# Mutating a nanobody against 8-oxo-dGTP diphosphatase

The target was 8-oxo-dGTP diphosphatase from Candidatus Bathyarchaeota archaeon.

Target sequence: MPSTVPIPMITVAGGIIQKDDKILIAQRHRDDTHGLKWEFPGGTLKPDECGEDGVVREIMEELGIVVDVVCYYGSYTEPPLRILYYLLRYVSGEIRLTEHEQANWITKDELLDYDLLSGDLIIAQNLLSHPKNPLSR

Starting nanobody, numbered sequentially along the chain: EVQLVESGGGLVQPGGSLRLSCAASDYDFGSLDFGWYRQAPGKGREFVAAIVLGRYTGYADSVKGRFTISRDNSKNTVYLQMNSLRAEDTAVYYCAAADLDETYFEYWGQGTQVTVSS

Backbone model:
């Protein structure tokens, strides 16, 4: 019997949710892996689910809000995870937390004040470095 | 070192359900990734399900929609809920774990037998 077996790659979709000039970040539950770190909310795609549908579904499940997909933003890969990031627009609903400790609407300039997960940190730095960022005023 | 002990196996009829448990003896349970593998007689060990970074799950195509992996950090336990069982699900099921920064499972339990038979 082999003593080690590779972990299969798992695809996750994350949402950069825009409401006016702000974006939503959420703090992982204290009991989760990397507990209390901050992230763009999202989750694992279901079988045969595209990233756009999956991120909208996960946002509703985790936060109770309705969002529309604006576009694919980019990806981050650190095995065993591949994270697809989407720009999303807030549509309606009041945030109701089911998985996170808290969630904050912040300006993009506040992003690096938060202790972000490594993949989300890279995405946040990218958002800040682009002069034509759709999150700018 | 992580020690893993599986339980919950048994004999079940086709269409039935079982829930497997994997108790982990580890100081740092929250920093582990987990998976389930199975091995039928005369076959190699086959991936079934994984849960990584606390809650991101993946499944083999043969079990999607029927099996659910989950974890309960308060009990240091990982579960595999197996529904709509079929004869081809008959196997020894193994719990596996990996340290958070690793890309392979290196800790294994002794296995629990699941038999799906009329």
């Amino acid at each position: 019997m082999p003593s080690t077996v590779p972990i299969p790659m798992i695809t996750v979709a994350g949402g950069i949710i825009q409401k006016d000039d702000k974006i939503l970040i959420a703090q992982r539950h204290r009991d989760d892996t990397h507990g209390l770190k901050w992230e763009f909310p999202g989750g694992t795609l279901k079988p045969d689910e595209c990233g756009e549908d999956g991120v909208v579904r996960e946002i509703m499940e985790e936060l109770g809000i309705v969002v529309d997909v604006v576009c694919y933003y980019g990806s981050y890969t650190e095995p065993p995870l591949r994270i697809l990031y989407y720009l999303l627009r807030y549509v309606s609903g009041e945030i109701r937390l089911t998985e996170h400790e808290q969630a904050n609407w912040i300006t993009k300039d506040e992003l690096l004040d938060y202790d972000l997960l490594s993949g989300d940190l890279i995405i946040a730095q990218n958002l800040l470095s682009h002069p034509k960022n759709p999150l700018s005023r | 070192e992580v020690q893993l002990v599986e339980s919950g196996g048994g004999l079940v009829q086709p269409g039935g359900s079982l829930r497997l448990s994997c108790a982990a003896s580890d100081y740092d349970f929250g920093s582990l990734d987990f998976g389930w593998y199975r091995q039928a007689p005369g076959k190699g060990r086959e991936f079934v399900a994984a849960i990584v970074l606390g809650r991101y799950t993946g499944y083999a195509d043969s079990v999607k929609g029927r099996f659910t992996i989950s974890r309960d950090n308060s009990k240091n336990t990982v579960y595999l809920q197996m529904n709509s069982l079929r004869a081809e699900d008959t196997a020894v099921y193994y719990c596996a774990a990996a340290d958070l920064d690793e890309t392979y499972f290196e800790y294994w339990g002794q296995g629990t037998q699941v038999t799906v038979s009329s």

Every structure and binding outcome here came from computation, not from experiment.

## Step 1: L53M+Y56P

In the nanobody's CDR2 loop, L53 and Y56 both rested against target L81 and hydrogen-bonded to target R28, L53 through its backbone. Y56 also touched target V12.

The variant ranked far worse and was dropped. It could not be placed reliably on the target. Proline lacks tyrosine's aromatic ring and hydroxyl and restricts the backbone, so it may have disrupted the loop, though L53M could have contributed.

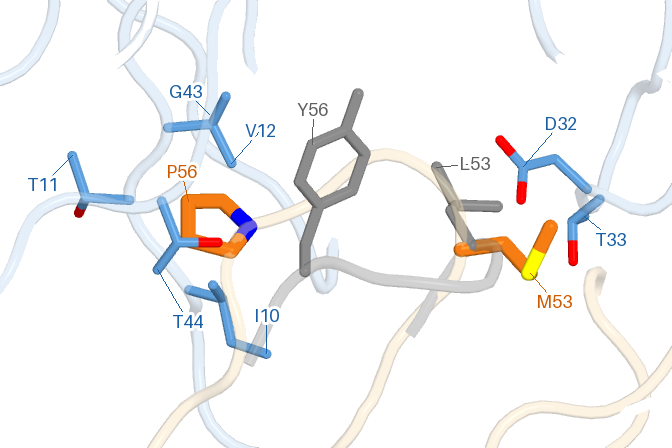
Y56P and L53M laid onto the earlier pose, with old side chains in gray, new ones in orange and target residues, including V12, T33 and G43, in blue. Here and below, any dashes link polar atoms that lie close in one sampled model; some don't hold up in repeat predictions, and the text doesn't count them.

## Step 2: D33N+L100Q

Nanobody D33, in CDR1, only grazed target I7, while L100, in CDR3, lay against target T33 and H34.

The pair ranked about the same and was not kept. N33 stayed peripheral and Q100 still touched T33, suggesting that this edge of the site tolerated a neutral polar side chain.

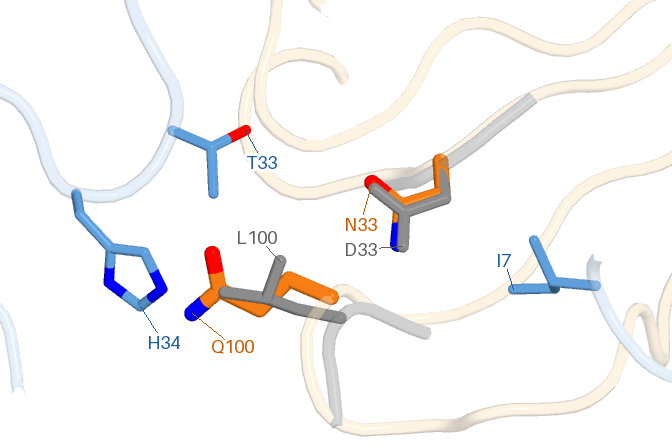
L100Q and D33N with target I7, T33 and H34.

## Step 3: G30Q+L53G

The backbone of G30, in CDR1, hydrogen-bonded to target T33. L53 met target R28 with its backbone and L81 with its side chain.

These mutations were expected to help, and the variant became the working design. Q30 kept the T33 bond, leaned on target D31 and bonded to its backbone. G53 gave up L81 but still held R28. The gain may have come from glutamine's reach, glycine's flexibility, or both.

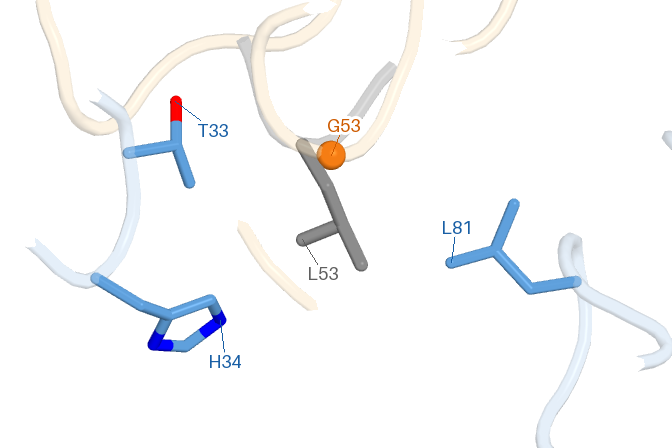
L53G with target T33, H34 and L81.

## Step 4: V52Y+F105M

V52, in CDR2, sat in a hydrophobic patch formed by target I10, P80 and L81. F105, in CDR3, touched target I7 and paired backbone to backbone with V5.

The result was expected to be a far weaker binder and was discarded. No dependable binding pose emerged, leaving no contacts to explain it. Tyrosine may have been too large for the patch, but its effect was not separated from that of F105M.

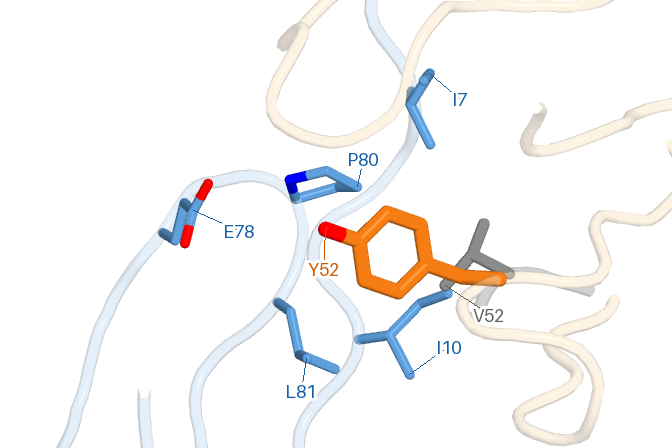
V52Y with target I7, I10, P80 and L81.

## Step 5: Y56R+F105W

In the working design, Y56 lay against target V12, G43 and L81 and hydrogen-bonded to R28. F105 still engaged target V5 and I7.

This combination ranked worse and was set aside. R56 kept V12 and L81 and bonded to the backbone of target G42, but brought its positive charge close to R28. W105 kept the backbone pairing and covered V5 and I7. Trading a hydrogen bond to R28 for repulsion was a plausible cost.

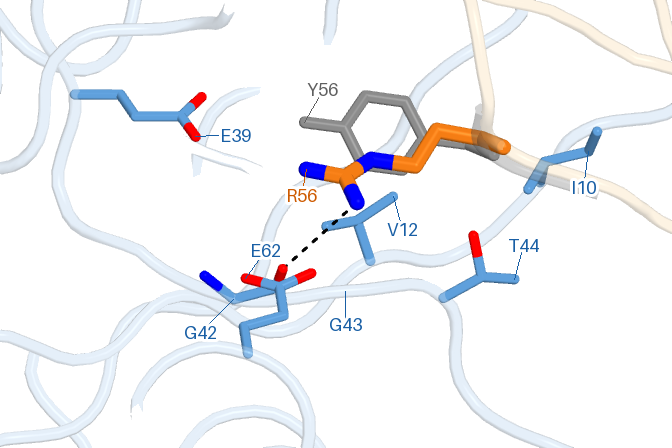
Y56R with target V12, E39, G42 and G43.

## Step 6: V52L+Y104E

V52 occupied the target's I10, P80 and L81 patch, and Y104, in CDR3, lay along target T4, V5 and P6.

Together the mutations were expected to hurt, so neither was kept. Yet the old contacts survived, with L52 also reaching target I7 and E104 hydrogen-bonding to T4. The contacts did not explain the decline, although crowding by leucine or partial burial of glutamate's charge might have caused it.

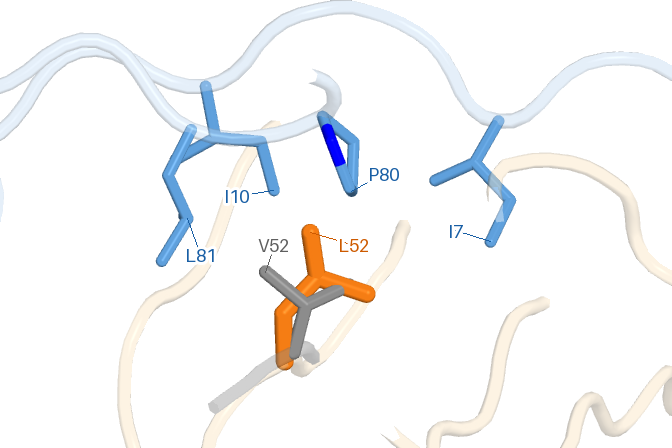
V52L with target I7, I10, P80 and L81.

## Step 7: G54I+R55H

In CDR2, the backbone of G54 bonded to target T33. Its neighbor R55, though close to the positive target R28, formed salt bridges with target D32, E39 and E62.

The variant ranked far worse and was rejected. I54 pressed against D32, and H55 bonded to target E99 in place of the salt bridges. Nanobody Y37 and G53 also lost their bonds to target P6 and R28, respectively. A mostly neutral histidine probably suited the acidic cluster poorly, and isoleucine may have distorted the loop.

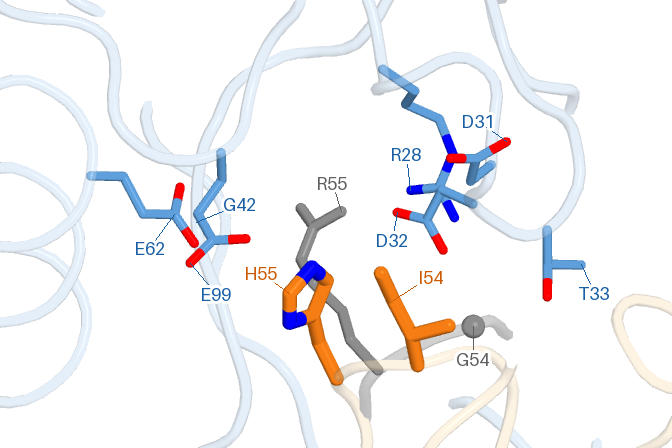
R55H and G54I with target R28, D32, T33, E62 and E99.

## Step 8: D33N+E102S

Nanobody D33 had no consistent contact with the target, and E102, in CDR3, merely brushed target I7 and P80.

The pair ranked better, and both mutations joined the working design. N33 and S102 were just as peripheral, so contacts offered no explanation. Shedding negative charge may have eased repulsion from the target's acidic residues, although D33N had brought no gain alongside L100Q.

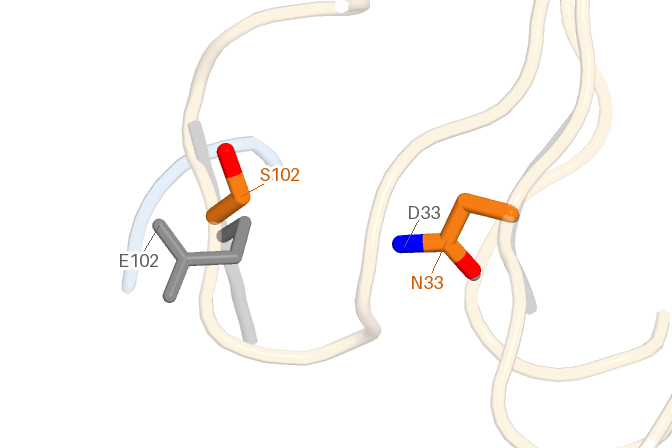
E102S and D33N, with no target residue near enough to be drawn.

## Step 9: G54E+T57V

Both CDR2 residues hydrogen-bonded through their backbones, G54 to target T33 and T57 to target T44.

This change was expected to hurt badly, and the working design stood. V57 retained the T44 bond, but E54 sat against the negatively charged target D32. Nanobody R55 lost its salt bridge to D32, and Y37 and G53 lost the same bonds as in step 7. That repetition suggested that a side chain at position 54 displaced the loop.

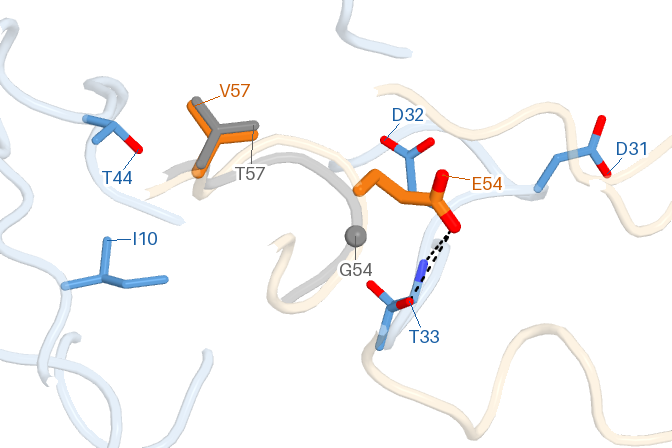
G54E and T57V with target I10, D32, T33 and T44.

## Step 10: Q30I+F105W

Q30 was bonded to the backbone of target D31. F105 paired with the backbone of target V5 and rested on V5 and I7.

Expected to be a stronger binder, this variant became the working design. I30 made a backbone bond to target T33 in place of the D31 bond, and W105 preserved phenylalanine's contacts. Elsewhere, nanobody Y37 and G54 lost their bonds to target P6 and T33, and T103 left target P79.

The larger ring may have covered the hydrophobic V5 and I7 more fully. That would point to Y56R as the problem in step 5, but F105W was never tested alone.

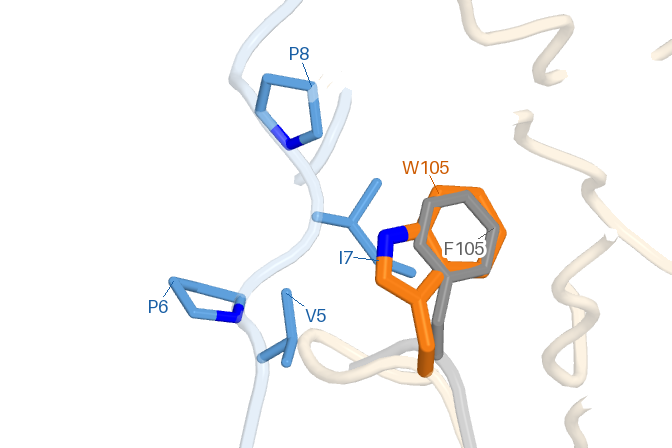
F105W with target V5, P6, I7 and P8.

## Step 11: V52F+G54T

V52 remained against target I10, P80 and L81, while G54 now only skimmed target R28, D32 and T33.

The pair ranked far worse and was not carried forward. F52 added target I7, and T54 hydrogen-bonded to D32 and T33. However, nanobody G53, T57 and N73 lost their respective bonds to target R28, T44 and D31. The added bulk seemed to gain local contacts by shifting the surrounding interface.

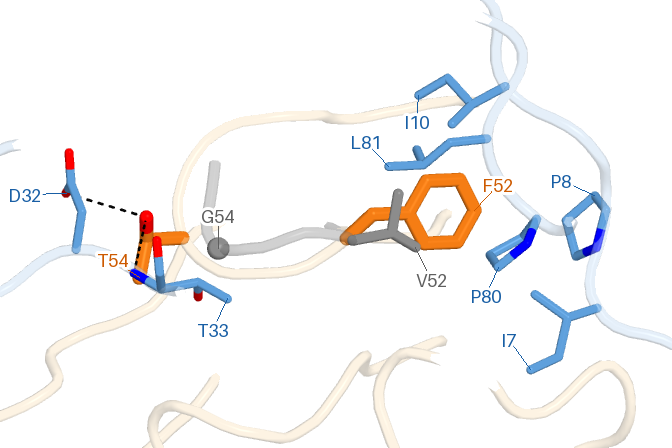
V52F and G54T with target I10, D32, T33, P80 and L81.

## Step 12: G58D+S102I

G58, in CDR2, had only glancing contact with target I10, as did S102 with target I7 and P80.

A weaker binder was expected, so both mutations were dropped. D58 lay against I10, while I102 remained marginal. Nanobody T103 regained target P79, but Y104 slipped off target V5 and P6. Placing a carboxylate against a hydrophobic isoleucine may have cost it favorable contact with water.

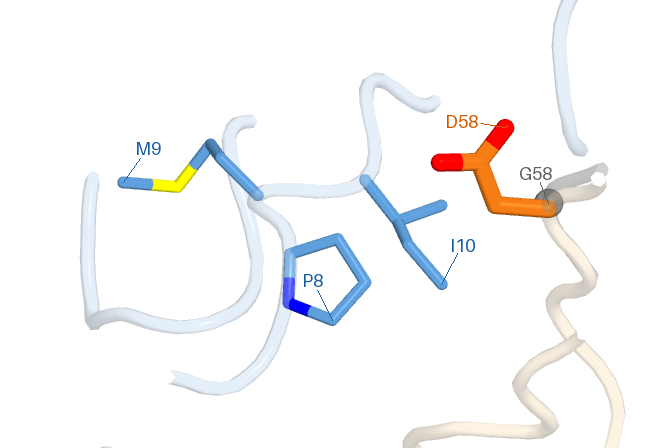
G58D with target P8, M9 and I10.

## Step 13: G53L+L100E

This step restored leucine at position 53, where glycine's backbone held target R28, and replaced L100, which rested on target T33.

It ranked worse, leaving the working design unchanged. L53 kept the R28 bond and touched target T33 and L81, E100 bonded to target H34, and nanobody G54 recovered its T33 bond. Nanobody V52, however, lost L81. Leucine may have competed with V52 for space, consistent with step 3, though the new negative charge could also have mattered.

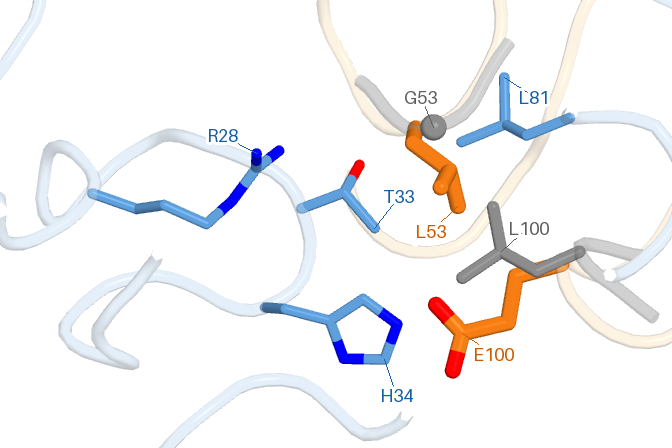
G53L and L100E with target R28, T33, H34 and L81.

## Step 14: T103Q+Y104H

In CDR3, T103 paired backbone to backbone with target I7, and Y104 covered target T4, V5 and P6.

The mutations were expected to make little difference and were left out. Q103 kept the pairing and reached target P79, while H104 covered the same residues as tyrosine. Backbone pairing and a flat ring appeared to suffice here.

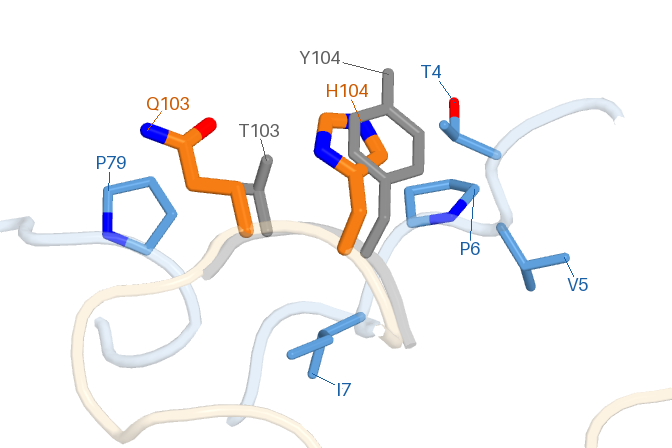
Y104H and T103Q with target T4, V5, P6, I7 and P79.

## Step 15: I30F+T57Q

I30 and T57 made backbone hydrogen bonds to target T33 and T44, respectively.

The variant ranked far worse and was discarded. Both bonds persisted, and F30 added contact with target D31, so the contacts did not account for so large a drop.

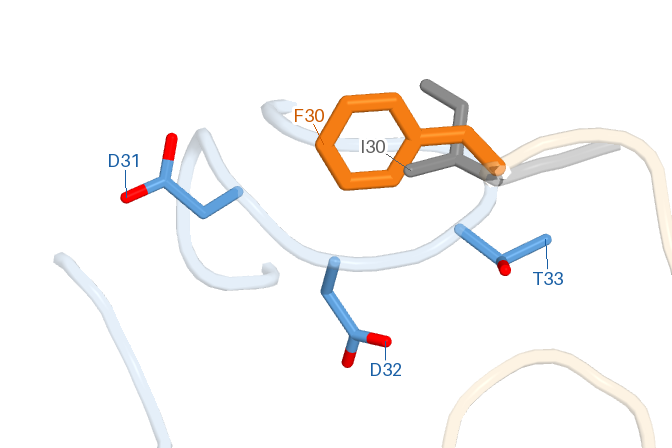
I30F with target D31, D32 and T33.

## The final design: G30I+D33N+L53G+E102S+F105W

The best design was the one from step 10, which also carried mutations from steps 3 and 8. It ranked far better than the start, and its interface was predicted with confidence.

Final sequence: EVQLVESGGGLVQPGGSLRLSCAASDYDFISLNFGWYRQAPGKGREFVAAIVGGRYTGYADSVKGRFTISRDNSKNTVYLQMNSLRAEDTAVYYCAAADLDSTYWEYWGQGTQVTVSS

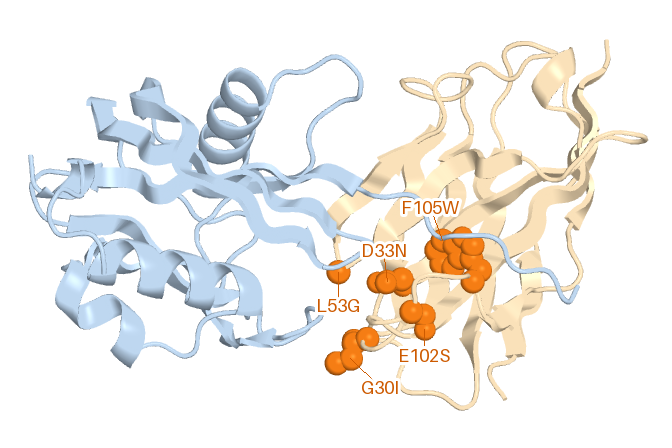
The final complex, with the target in pale blue, the nanobody in pale orange and side chains that differ from the start as orange spheres.

## What this target wants from a binder

The predictions favored a compact CDR2, with a small hydrophobic V52 against target I10, P80 and L81, followed by glycines at 53 and 54. R55 supplied a positive charge for target D32, E39 and E62, and Y56 offered both an aromatic surface and a hydrogen bond to target R28. The backbones of nanobody I30, G53 and T57 added hydrogen bonds.

In CDR3, they favored backbone pairing from positions 103 and 105 to target I7 and V5, with a ring at 104 and a large aromatic at 105. Framework Y37, F47 and W108 helped cover the same N-terminal stretch of the target. The best design also had neutral polar residues at the peripheral positions 33 and 102.

Lower-ranked variants carried larger residues at 52, side chains at 54, replacements at 55 to 57, or acidic residues at 58, 100 or 104. Because mutations always came in pairs, these are inferred features to avoid. Extra contacts often accompanied weaker predicted binding, especially when existing backbone hydrogen bonds were lost along the way.